# Designing a minibinder for Treponema Rex

The target is the redox-sensing transcriptional repressor Rex from Treponema.

Target sequence: MKKIPEPTRRRLIQVFQFLSGWKKSRITSADISAFLGCKDSLVRRDFSFAGCAPGVSNGYDVESLKNVLASVCGVCPADGNARKKCCIVGLGRLGAALLDDSFFEESGFSVEAGFDSSVNRLEIMRSTFELYPASRIETVVPQRKIEYALLCCAEKEVPLMTERLVRAGVRGIVNYTRAVLNVPASVRVENCSPVTALMNVQG

Starting binder: SSSEPELNQPMTEAERQEAIRLARQVIAQAEAAGIPEDDPLLRYARDALARLERGPGTKQLLHQVRDIYRDMQARIRAAARR

Computed backbone of the complex, before any changes:
């Protein structure tokens, strides 16, 4: 399939989320460009990459646009394939909260494994998927065909856990820690630390 | 799935002694092989042994100790082939 540039992909995901709250049956490129803070021509180029039908004089059909963009976001894969597989690394308070199955319902993702360094946490925690000692990342991740990791471990563990995830063949890491990850260019990183998010939102 | 009822039950005393023996074997083998002190398999084995010495755990802990024992045996076999 056509490769979507990363900035385009990010904007398409924002539009998909925006449309979930849109109450009218049609939306104009002006409404979308105003939401994104960009020019109409950029919106049209973004939609071309996604395979969206060209808009007409009164805009786009919202349900049709949602269906196309859902494939980009991995919610309803167009070919009907299984959901994208991920794991959680670090089962402290944040990682443990992500063990709740409802968190990923209808998302296009499924959590297949959790990893932690603590014997005590691994013994007492419960989930619908198996939990493993962190030493097993390089065995379990490829075995279960896990492509993505949610990284929630202590910052002192980040270098080792990142290295293991890269060796295990993950394609992307969602980084909830404040640490900067050292990964090859082929591995995508989304930095989601609450502190960094607060820095960004304060202006 | 990791939520099977048998895995949540306490291990028997015989199973606890098995888990202790396996964890000790992993530690001894890792030390003999010169595996660094911060290696995750060795650290887990030491922590598991300490946990098991305080009392029985669940069968889930036993299962995890058996798994790391198998991982250590695989490392030994891989090293022997070289």
């Amino acid at each position: 399939m056509k490769k979507i540039p990363e900035p385009t992909r990010r904007r398409l995901i924002q539009v998909f989320q925006f449309l979930s709250g849109w109450k009218k049956s049609r939306i104009t490129s002006a409404d979308i460009s105003a939401f994104l803070g960009c020019k109409d021509s950029l919106v049209r180029r973004d939609f071309s990459f996604a395979g969206c039908a060209p808009g007409v004089s009164n805009g786009y059909d919202v349900e049709s646009l949602k269906n196309v963009l859902a494939s980009v976001c991995g919610v309803c894969p167009a070919d009907g394939n299984a959901r994208k597989k991920c794991c959680i690394v670090g089962l402290g308070r944040l990682g443990a909260a992500l063990l709740d199955d409802s968190f990923f319902e209808e998302s296009g993702f499924s959590v297949e494994a959790g990893f932690d360094s603590s014997v005590n946490r691994l013994e007492i925690m419960r989930s619908t998927f198996e939990l493993y000692p962190a030493s097993r990342i390089e065995t379990v991740v490829p075995q279960r065909k896990i492509e993505y990791a949610l990284l929630c471990c202590a910052e002192k563990e980040v270098p080792l856990m990142t290295e293991r995830l890269v060796r295990a063949g993950v394609r992307g890491i969602v980084n909830y820690t404040r640490a900067v990850l050292n990964v090859p260019a082929s591995v995508r990183v989304e930095n989601c630390s609450p502190v960094t998010a607060l820095m960004n939102v304060q202006g | 799935s990791s939520s099977e009822p048998e895995l949540n039950q306490p291990m028997t005393e015989a199973e606890r002694q098995e888990a202790i023996r396996l964890a000790r074997q992993v530690i001894a083998q890792a030390e003999a092989a010169g595996i660094p002190e911060d290696d995750p398999l060795l650290r887990y084995a030491r922590d598991a042994l300490a946990r098991l010495e305080r009392g029985p755990g669940t069968k889930q802990l036993l299962h995890q100790v058996r798994d790391i024992y198998r991982d250590m045996q695989a490392r030994i076999r891989a090293a022997a082939r070289r």

All structures and effects described here come from computation, and none has been measured experimentally.

## Helices 2 and 3 and the binder's loops

What does P40->D + Q60->R do to the starting binder? The pair is predicted to improve binding and becomes the parent, the design on which further changes are made. In helix 2, P40 rests against target S135 and R164, whereas D40 forms a salt bridge with R164. In helix 3, R60 gives up the hydrogen bond from Q60 to the target's L122 backbone, and elsewhere binder N8 loses one to target R126. The new charge pair is the likeliest source of the gain, although this trial does not isolate it.

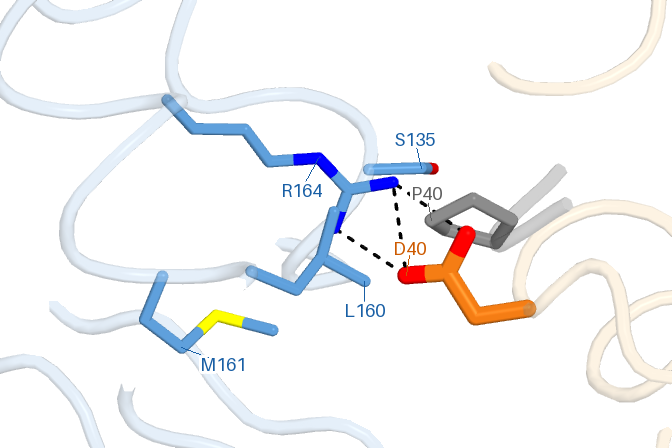
P40->D beside target S135 and R164, with the old side chain in gray, the new one in orange and target residues in blue. These views use one predicted model apiece and draw its polar contacts as dashes; only those that persist from model to model count as bonds in the text.

How does the parent respond to Y44->Q + G57->K? These changes are predicted to be strongly deleterious. Y44, in helix 2, lies against the target's nonpolar V119, L122 and P133, while the binder's loop residue G57 only grazes target E123. The variant cannot be placed reliably on the target. Losing the ring is a plausible cause, but so is losing a flexible glycine.

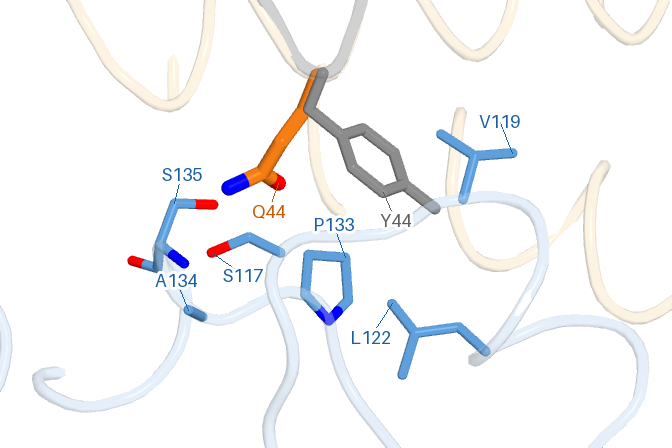
Y44->Q, overlaid on the parent's pose, near target V119, L122 and P133.

What about P5->E + T58->S + D71->E? The combination is predicted to weaken binding. Binder position 5 has no lasting target contact in either form. In the loop before helix 3, S58 keeps the backbone hydrogen bond to target E123 but loses threonine's packing there. In helix 3, E71 touches target R136 and hydrogen-bonds to T139, yet lacks the salt bridge that D71 makes with R136. Either loss could matter.

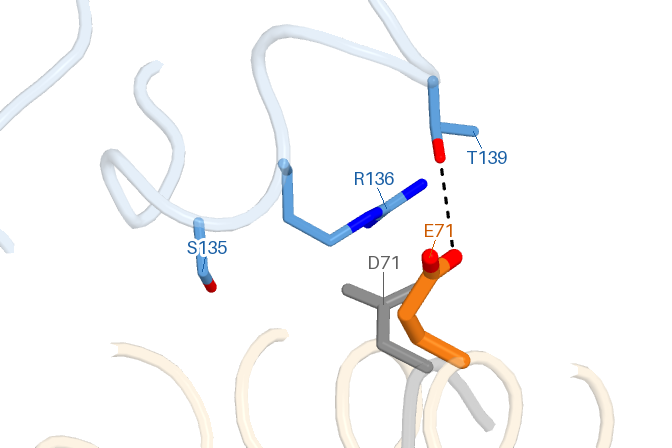
D71->E with target S135, R136 and T139.

How does helix 3 take Q64->I + D67->R? The result is predicted to be neutral, so the parent stays. I64 still touches target L122 but exchanges P133 for E123. Reversing the charge at binder position 67 moves its salt bridge from target R136 to E130 and adds packing against Y132. Binder Y44 gains hydrogen bonds to the target backbone while some nearby packing is lost, so gains and losses may cancel.

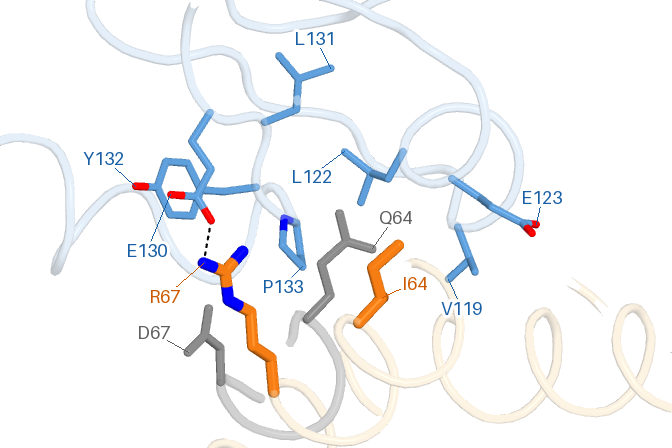
Q64->I + D67->R among target L122, E123, E130, Y132 and P133.

## The face of helix 2

What follows from S2->H + Y44->L? This pair is predicted to impair binding severely. No dependable bound arrangement emerges. In the parent, the loop residue S2 merely brushes target T128, so suspicion falls on the replacement of Y44, which has a much larger part in the interface.

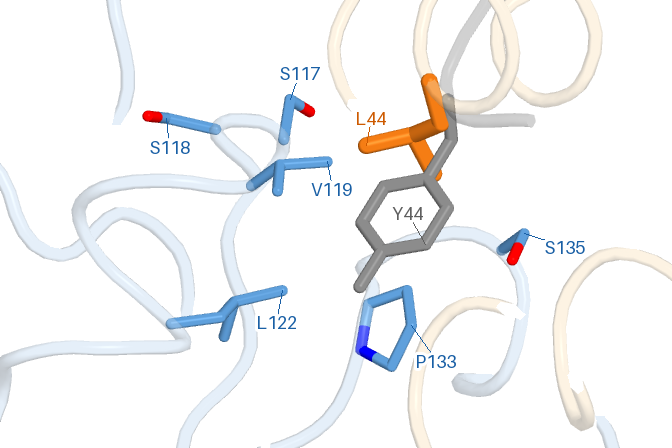
Y44->L near target V119, L122, P133 and S135.

And if the changes are D40->A + Y44->F? Together they are predicted to diminish binding. F44 keeps the packing against target V119, L122 and P133, suggesting that an aromatic ring suits this patch. A40 loses the salt bridge to target R164, and binder T58 and L61 no longer pack against target E123. The cost of the missing charge cannot be separated from that of the missing hydroxyl.

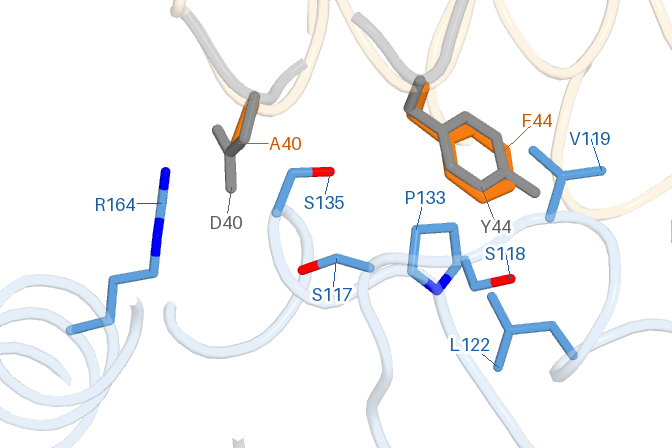
D40->A + Y44->F with target V119, L122, P133, S135 and R164.

What does Y44->L do alone? It is predicted to be strongly deleterious. Again the binder finds no reliable position, so this change is damaging even without S2->H. Hydrophobicity appears insufficient here: branched leucine probably cannot cover the target patch as a broad, flat ring does.

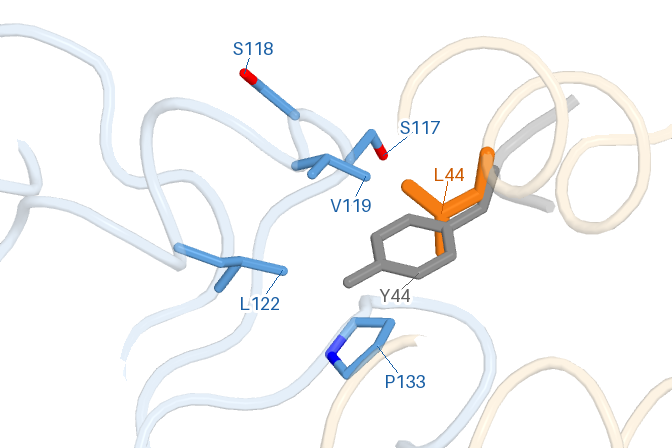
Y44->L beside target S117, S118, V119, L122 and P133.

How does D40->Y fare? It is predicted to weaken binding greatly. With no trustworthy model of the complex, its contacts cannot be read. Tyrosine removes the charge that pairs with target R164, but proline and alanine also lack that charge and still yield a modelled complex, so the ring's bulk may be an additional problem.

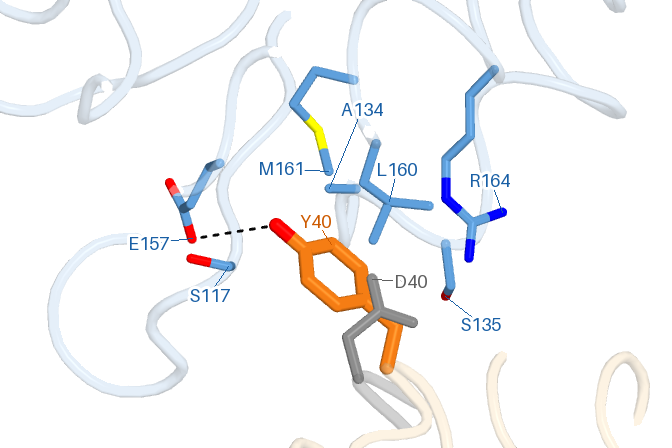
D40->Y among target S135, L160, M161 and R164.

What happens with A48->F, further along helix 2? The change is predicted to impair binding. A48 hardly reaches target V119, and F48 does pack against it. However, binder R51 loses its own contact with V119, binder T58 loses its backbone hydrogen bond to target E123, and binder Y44 trades target L122 for D116, S117 and A134. The added contact seems to come at its neighbours' expense.

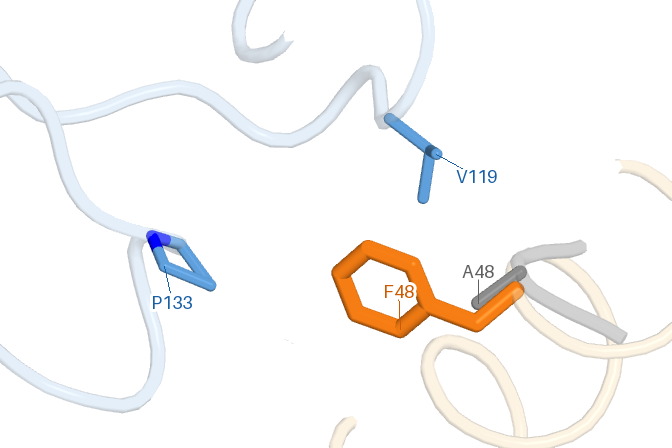
A48->F with target V119 and P133.

## Helix 3 beside target P133

What is the effect of Q64->N, which shortens the side chain by one methylene? It is predicted to boost binding greatly, and this variant becomes the parent. Q64 lies against target L122 and P133, while N64 retains only P133. Binder T58 gains a hydrogen bond to target E123, although binder R60 comes near the like-charged target R126. The shorter amide may let the helix and preceding loop settle better, but the contacts do not fully explain so large a gain.

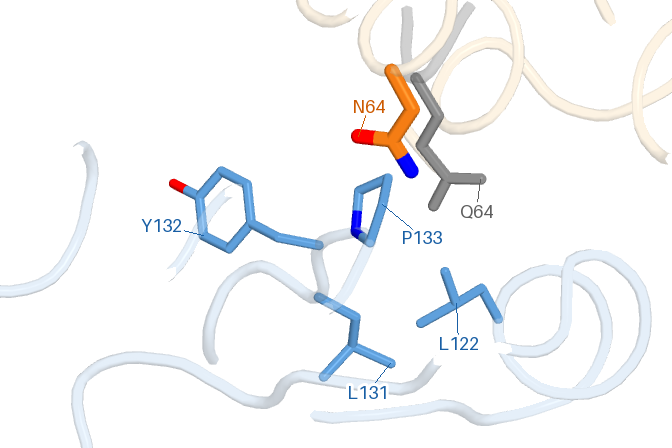
Q64->N beside target L122, L131, Y132 and P133.

## Around target S135

Does A14->E + L41->A make a difference? The pair is predicted to be neutral and is not kept. Binder position 14, in helix 1, makes no stable target contact, and position 41, in helix 2, only skims target S135 with either side chain. Binder R51 shifts from target V119 toward N120 and E123, and binder D71 loses packing against target R136, with no evident net effect.

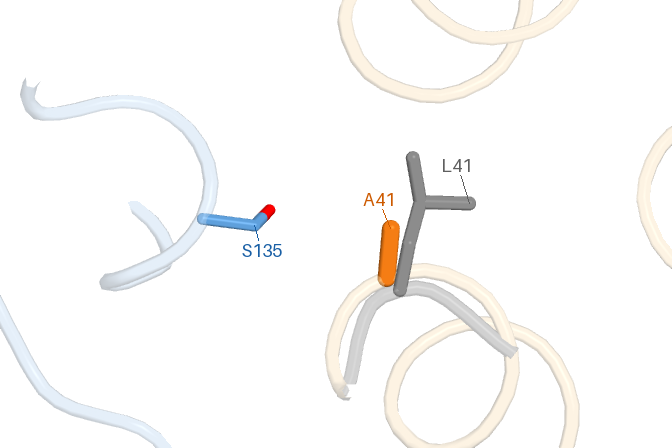
L41->A next to target S135.

What comes of E4->D + D40->E + L61->M? These changes are predicted to leave binding about the same, and the parent stands. E40 preserves the salt bridge to target R164 and adds a hydrogen bond to the S135 backbone, suggesting that either acid can serve. In helix 3, M61 keeps the packing against target E123 and adds a backbone hydrogen bond. In the N-terminal loop, D4 loses the contacts of E4 with target T128 and F129, which may offset these additions.

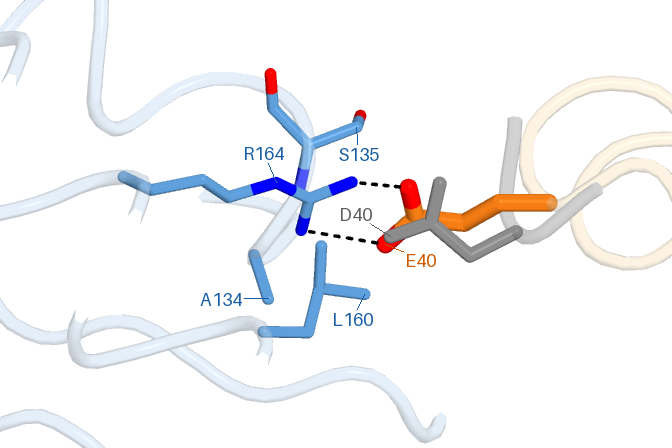
D40->E with target A134, S135, L160 and R164.

How does L41->A behave by itself? It is predicted to be neutral, so the parent is again unchanged. Contact with target S135 remains marginal, binder R51 moves its packing from target V119 to E123, and binder D71 stops packing against target R136. The leucine apparently contributes little to this interface.

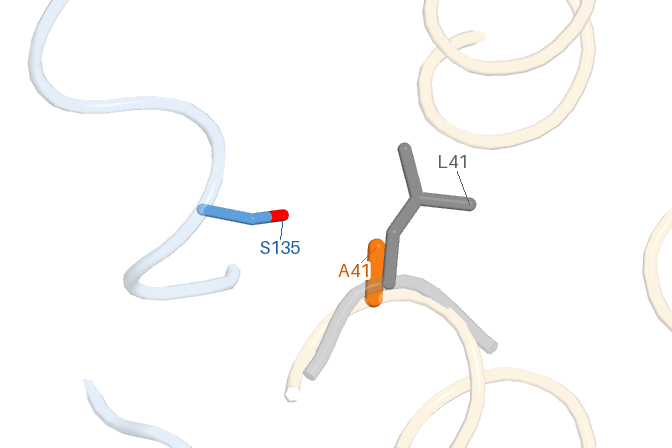
L41->A and target S135.

## Helix 3 along target E130 to R136

What does S2->M + L41->A + D67->G bring? The combination is predicted to strengthen binding and is carried forward as the parent. G67 gives up aspartate's packing and salt bridge with target R136 and hydrogen-bonds to it through the backbone instead. Binder H63 gains a hydrogen bond to target E130, which M2 lightly touches, whereas S2 has no stable contact. Removing the side chain at position 67 may let helix 3 sit closer. L41->A is neutral alone, but neither of the other changes is isolated, so the credit remains shared.

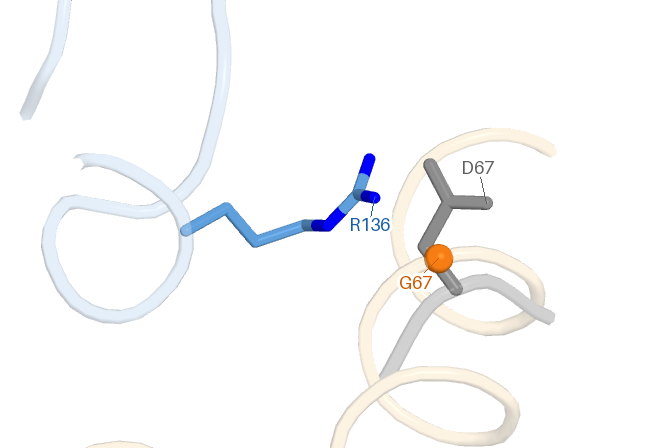
D67->G beside target R136.

Where does H63->L + N64->Y lead? It is predicted to diminish binding sharply and is not kept. L63 loses the hydrogen bond to target E130. Y64 packs against target L122, L131 and P133, but hydrogen-bonds to the backbone of L122, where this parent's N64 bonds to that of L131. Binder E4 and L7 also lose their contacts along target T128 to E130. The lost polar pairing, the larger side chain or both could be responsible.

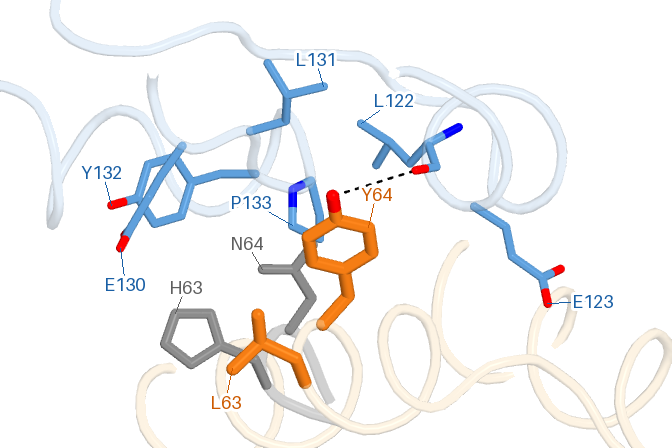
H63->L + N64->Y among target L122, E130, L131 and P133.

## The whole interface

The best design carries S2->M + P40->D + L41->A + Q60->R + Q64->N + D67->G. Together these are predicted to improve binding greatly over the start, and the interface is modelled with confidence.

Final binder: SMSEPELNQPMTEAERQEAIRLARQVIAQAEAAGIPEDDDALRYARDALARLERGPGTKRLLHNVRGIYRDMQARIRAAARR

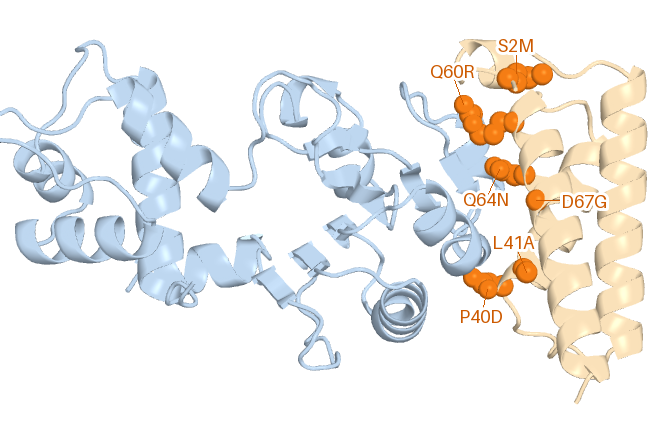
The final complex, with the target in pale blue, the binder in pale orange and side chains that differ from the start as orange spheres.

What, then, does Rex want from a binder? On helix 2, the predictions favor an aromatic ring at position 44 against target V119, L122 and P133, with tyrosine the best supported. They also favor an acid at position 40, D or apparently E, facing target R164.

On helix 3, they favor a short amide at position 64 beside target L131 and P133, the only gain traced to a single change. The best model also pairs binder H63 with target E130, places binder G67 and D71 at target R136, and gathers binder R51, T58 and L61 around target E123. These positions are not tested singly, so their preferences are less certain.

The predictions argue against a nonaromatic residue at binder position 44 and against bulky rings at 40, 48 and possibly 64. Extra packing is a poor guide by itself, since a larger side chain can gain contacts while its neighbours lose theirs.